Side-chain replacements in an antibody Fv against the toxin CcdB

The target was CcdB, a bacterial toxin that poisons DNA gyrase. The site consisted mostly of loops beside a short stretch of strand.

Target sequence: MSRLNVFKNPDGAGYLLDVQADLLDHLNTRVVVPLLPLNDAPLPAKTLNPVFELEGESVAMVTQFLAAVPASLLRTPVTTLEARRGDITAALDLLFHGF

Starting Fv: VH: EVQLVESGGGLVQPGGSLRLSCAASGFILSDFLMNWVRQAPGKGLEWVGEISRKVAGSTTHYAESVKGRFTISRDDSKNSLYLQMNSLKTEDTAVYYCARLRNPPGSGGYPNYPKSPWGQGTTVTVSS VL: DIVMTQTPLSLSVTPGQPASISCKSSQSLVKFFGKSSLNWVLQKPGQSPQRLIYEASTRDSGVPDRFSGSGSGTDFTLKISRVEAEDVGVYYCMQTYKGATFGQGTKLEIK

All structures and binding changes here came from computer prediction, with nothing measured at the bench. Numbering runs sequentially along each chain.

In the starting model, heavy-chain Arg53 hydrogen-bonded to the backbone of target Leu38 and Ala41, while heavy-chain Arg102 and light-chain Lys31 formed salt bridges with target Asp40. Light-chain Phe32 and Phe33 covered a hydrophobic patch including target Leu36, Pro37 and Phe65.

Replacing light-chain lysine 31 with arginine and lysine 35 with leucine greatly weakened predicted binding. Besides its salt bridge, Lys31 had rested against target Ala13 and shared a backbone hydrogen bond with it, whereas Lys35 had no steady contact. The variant could not be placed reliably on the target, and the two effects could not be separated.

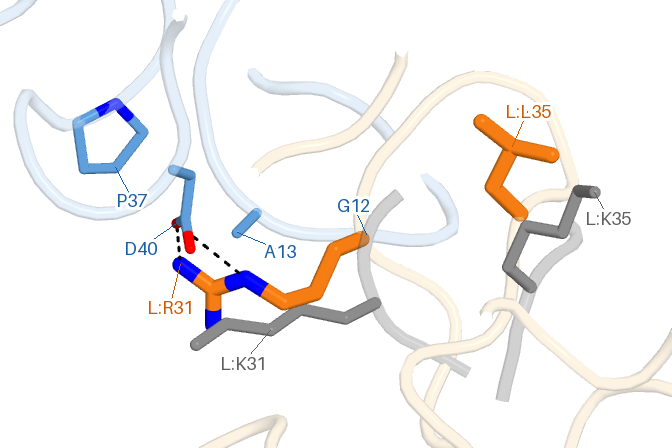
Light-chain lysine 31 to arginine and lysine 35 to leucine, with old side chains gray, new ones orange, and target Gly12, Ala13, Pro37 and Asp40 blue. Only one of the repeated predictions is pictured each time, with dashes for its possible hydrogen bonds; the text goes by what most predictions agree on, which may be fewer bonds.

Following heavy-chain glycine 108 to aspartate and light-chain lysine 31 to arginine, the Fv was predicted to bind less tightly than the start. Gly108, in CDR-H3, had made no lasting contact, and without a dependable model of the complex, the new contacts remained unknown.

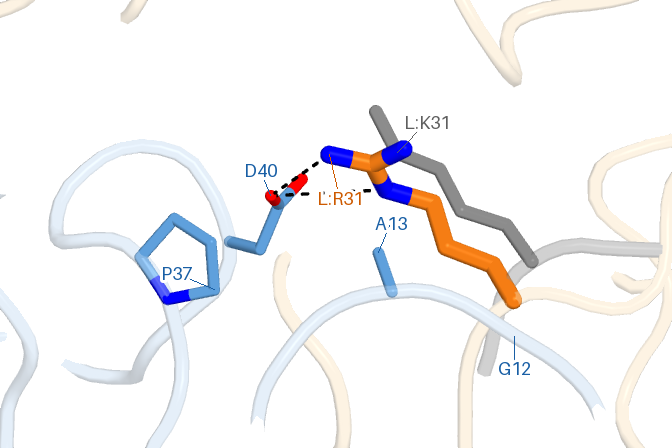
Light-chain lysine 31 to arginine, with target Gly12, Ala13, Pro37 and Asp40.

For heavy-chain leucine 33 to asparagine and alanine 56 to valine, plus light-chain alanine 100 to proline, the model expected binding to fall sharply. Heavy-chain Leu33 and Ala56 had lain against target Asn39 and Leu38 respectively, while light-chain Ala100 had no stable partner. No convincing bound arrangement emerged to show which replacement mattered.

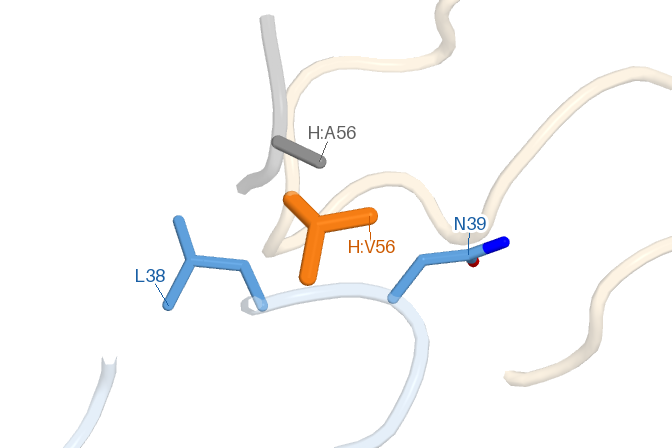
Heavy-chain alanine 56 to valine, with target Leu38 and Asn39.

The variant with light-chain lysine 31 to arginine alone was predicted to be an impaired binder. Arginine kept the salt bridge to target Asp40 but lost both the packing and the backbone hydrogen bond with target Ala13. Positive charge was apparently not enough, and the slimmer lysine may have fitted better between the two target loops.

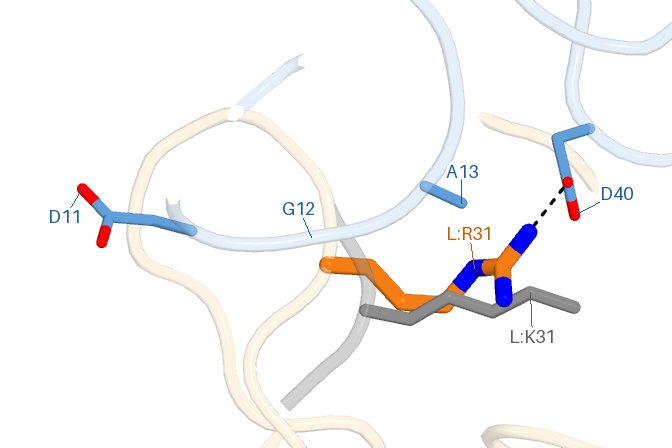
Light-chain lysine 31 to arginine, with target Asp11, Gly12, Ala13 and Asp40.

Changing heavy-chain proline 105 to valine and tyrosine 110 to aspartate strengthened predicted binding, giving a new running best. Pro105 had only grazed the target, but Val105 packed against target Leu36 and Asp40 and formed a backbone hydrogen bond with Asp40. Position 110 gave up a faint contact with target Leu43. Elsewhere, heavy-chain Arg53 gained a hydrogen bond to the target Asn39 backbone, and heavy-chain Pro104 eased off Asp40. Valine has the backbone NH that proline lacks, a plausible explanation, although neither replacement was tested alone.

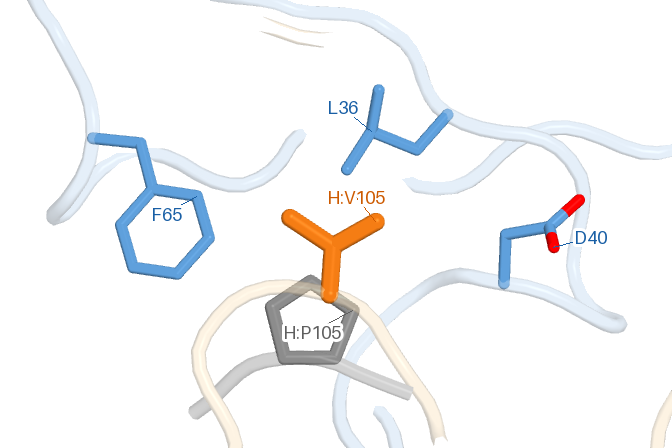
Heavy-chain proline 105 to valine, with target Leu36, Asp40 and Phe65.

Heavy-chain valine 105 to lysine left predicted binding about unchanged, and valine was kept. Lysine lost the packing against target Leu36 and Asp40 but preserved the backbone hydrogen bond, while heavy-chain Pro104 settled back onto Asp40. This suggested that the backbone mattered more here than the side chain.

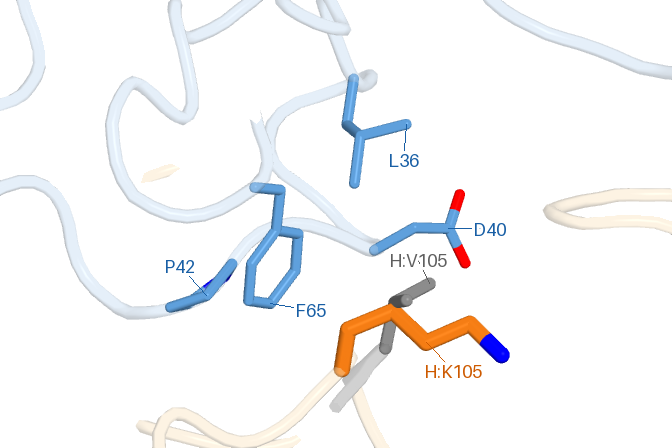
Heavy-chain valine 105 to lysine, with target Leu36, Asp40, Pro42 and Phe65.

Following light-chain phenylalanine 32 to arginine, the Fv was expected to bind far less tightly. The ring had touched target Ala13, Leu36, Pro37 and Asp40. Arginine packed only against Leu36 and added a salt bridge to Asp40. That aspartate already had two positive partners, so another probably did little to repay the lost nonpolar contact.

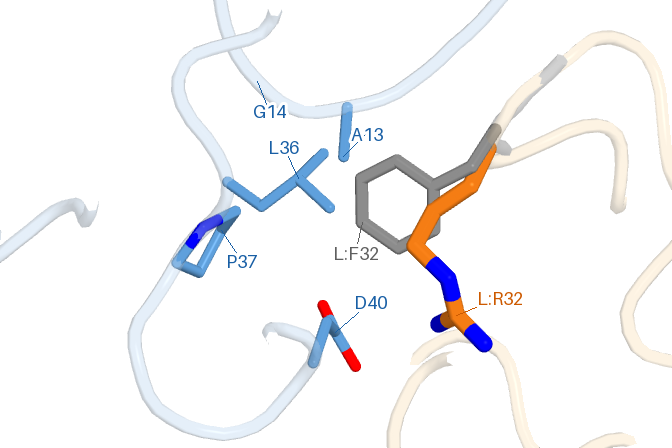
Light-chain phenylalanine 32 to arginine, with target Ala13, Leu36, Pro37 and Asp40.

For light-chain phenylalanine 33 to tyrosine and tyrosine 97 to histidine, the model expected a steep fall in binding. In the running best, Phe33 sat against target Pro34 and Phe65, while Tyr97 just brushed target Gly12 and Ala13. Burying a hydroxyl in a greasy patch could be costly, but with two replacements and no trustworthy pose, that remained a guess.

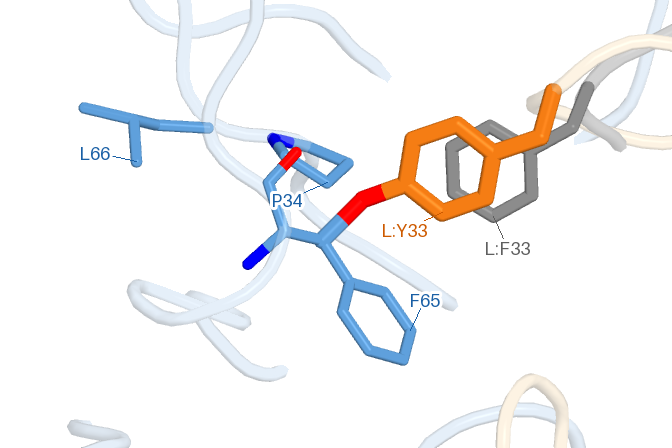
Light-chain phenylalanine 33 to tyrosine, with target Pro34, Phe65 and Leu66.

The heavy-chain proline 104 to isoleucine variant was predicted to be an improved binder and became the running best. Proline had skimmed target Asp40, Ala41 and Pro42, whereas isoleucine packed against Pro42. The larger branched side chain probably reached that nonpolar ring more easily.

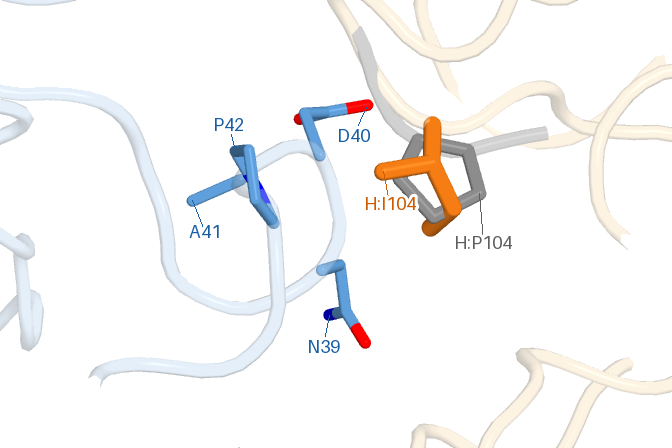
Heavy-chain proline 104 to isoleucine, with target Asn39, Asp40, Ala41 and Pro42.

Heavy-chain valine 105 to proline and asparagine 112 to aspartate, with light-chain lysine 31 to arginine, greatly weakened predicted binding. Proline lost valine's packing and its backbone bond to target Asp40, while position 112 had no steady contact either way. Arg31 kept its salt bridge and backbone bond but no longer packed against target Ala13. Light-chain Phe32 also shifted from target Pro37 and Asp40 to Asn9 and Pro34. Both the proline and the arginine plausibly contributed.

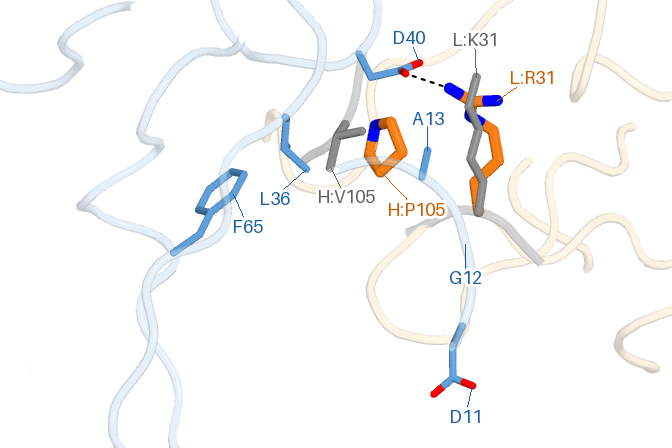
Light-chain lysine 31 to arginine and heavy-chain valine 105 to proline, with target Ala13, Leu36, Asp40 and Phe65.

Following heavy-chain leucine 33 to asparagine and alanine 56 to valine, plus light-chain lysine 31 to arginine, the Fv was predicted to bind much less tightly. Asn33 scarcely reached target Asn39, and heavy-chain Arg53 lost the hydrogen bond from its own backbone to that residue. Val56, however, touched both target Leu38 and Asn39, and heavy-chain Asp31 picked up target Leu43. A looser hold on Asn39 may have hurt. Arg31 kept all of lysine's contacts this time, so lost contacts could not fully explain arginine's poor showing across variants.

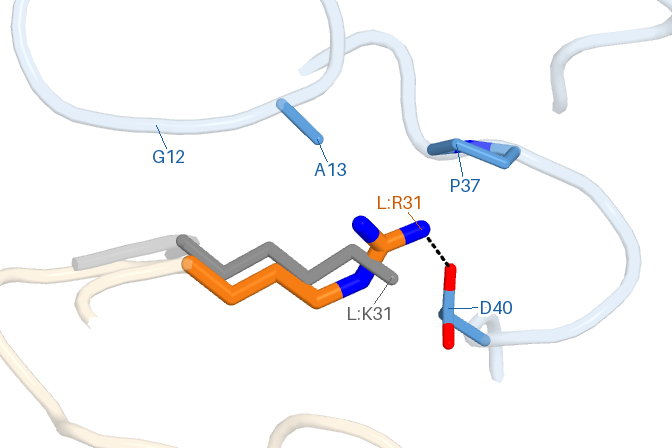
Light-chain lysine 31 to arginine, with target Gly12, Ala13, Pro37 and Asp40.

For heavy-chain isoleucine 104 to proline and serine 116 to glycine, the model expected binding to fall. Position 116 had no stable contact before or after. Proline gave up the packing against target Pro42, the likelier cause given the earlier single replacement at 104.

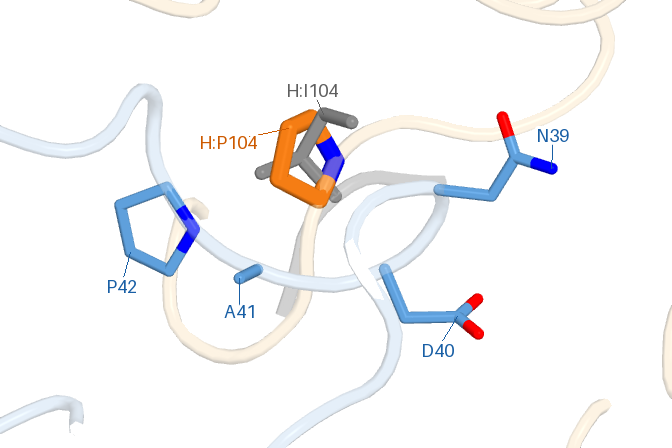
Heavy-chain isoleucine 104 to proline, with target Asn39, Asp40, Ala41 and Pro42.

The variant combining heavy-chain isoleucine 28 to glutamate, isoleucine 104 to proline and glycine 106 to proline was predicted to be an improved binder, and all three were carried forward. Position 28 made no steady contact in either form, and Pro106, like the glycine, only grazed the target. Pro104 lay against target Asp40 instead of Pro42, while heavy-chain Val105 stopped packing there. Meanwhile, the unchanged heavy-chain Ser107 gained packing against target Pro42 and a hydrogen bond to target Gln64. Exchanging flexible glycine for proline may have set CDR-H3 in a shape that presented the serine, though no variant isolated that effect.

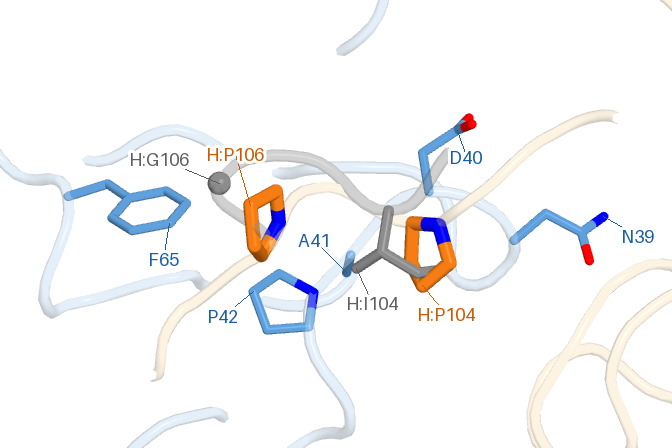
Heavy-chain isoleucine 104 to proline and glycine 106 to proline, with target Asp40, Ala41, Pro42 and Phe65.

Heavy-chain tyrosine 113 to arginine with light-chain phenylalanine 32 to leucine weakened predicted binding. Position 113 had no consistent contact either way. Leucine touched target Asp40 but lost Ala13, Leu36 and Pro37, suggesting that it was too small to stand in for the ring. The heavy chain also lost hydrogen bonds from Arg53 to the target Asn39 backbone and from Ser107 to target Gln64, and its Val105 traded target Leu36 for Pro42.

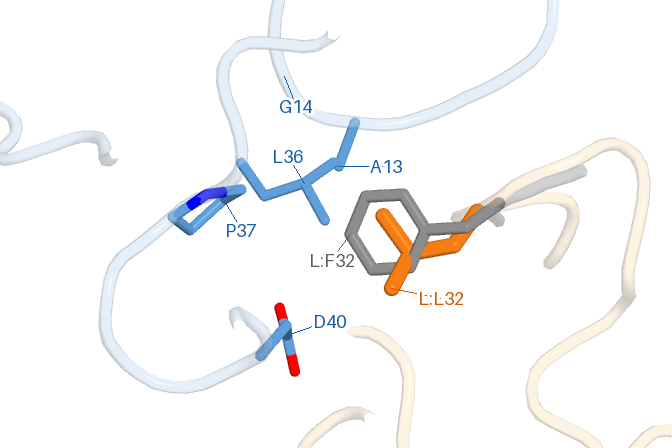
Light-chain phenylalanine 32 to leucine, with target Ala13, Leu36, Pro37 and Asp40.

Following heavy-chain arginine 102 to lysine, the Fv was expected to bind less tightly than the running best. Both residues formed a salt bridge with target Asp40, so the contacts did not explain the difference. Arginine's ability to engage both carboxylate oxygens was one possibility.

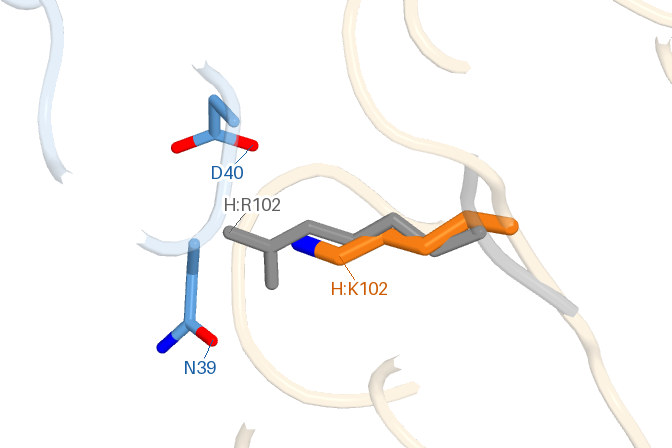
Heavy-chain arginine 102 to lysine, with target Asn39 and Asp40.

For heavy-chain valine 55 to glutamate and light-chain lysine 31 to valine, the model expected binding to fall a long way. Val55 had nestled against target Leu38 and Pro44, unpromising neighbors for a carboxylate, and valine at 31 could not form lysine's salt bridge with target Asp40. Either could have been responsible, and the complex was too uncertain to interpret.

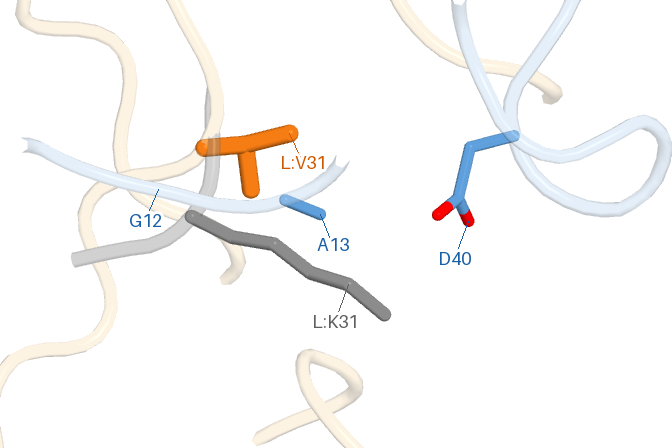
Light-chain lysine 31 to valine, with target Gly12, Ala13 and Asp40.

The best design overall carried heavy-chain isoleucine 28 to glutamate, proline 105 to valine, glycine 106 to proline and tyrosine 110 to aspartate, with the light chain unchanged. Its interface was confidently modelled, and its predicted binding was far better than the start's.

Final Fv: VH: EVQLVESGGGLVQPGGSLRLSCAASGFELSDFLMNWVRQAPGKGLEWVGEISRKVAGSTTHYAESVKGRFTISRDDSKNSLYLQMNSLKTEDTAVYYCARLRNPVPSGGDPNYPKSPWGQGTTVTVSS VL: DIVMTQTPLSLSVTPGQPASISCKSSQSLVKFFGKSSLNWVLQKPGQSPQRLIYEASTRDSGVPDRFSGSGSGTDFTLKISRVEAEDVGVYYCMQTYKGATFGQGTKLEIK

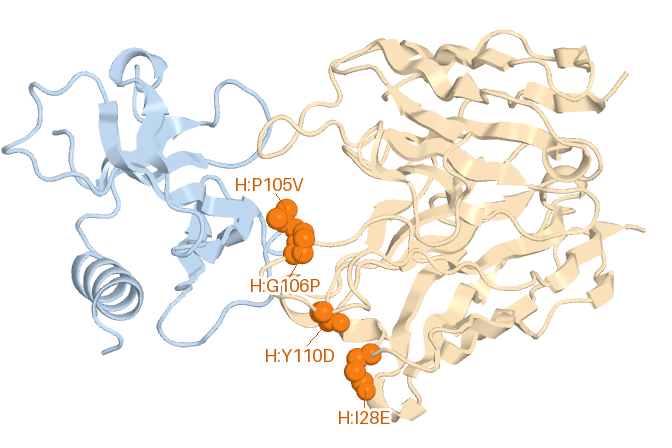
The whole final complex, with the target pale blue, the Fv pale orange and side chains that differ from the start as orange spheres.

The predictions favored a binder that surrounded target Asp40, with arginine at heavy-chain 102, lysine at light-chain 31 and a backbone NH at heavy-chain 105, where valine and lysine both served. Heavy-chain Arg53 held the neighboring target backbone, with small nonpolar residues at heavy-chain 55 and 56 against target Leu38. The hydrophobic patch was best covered by phenylalanines at light-chain 32 and 33. Reaching target Pro42 also appeared helpful, through heavy-chain Ile104 or, in the best design, through Ser107 beside Pro106, which added a bond to target Gln64.

The predictions argued against swapping lysine and arginine at either salt bridge, or giving up the ring at light-chain 32. On the less direct evidence of combined replacements, they also disfavored proline at heavy-chain 105 and more polar residues at heavy-chain 33 and 55 or light-chain 33.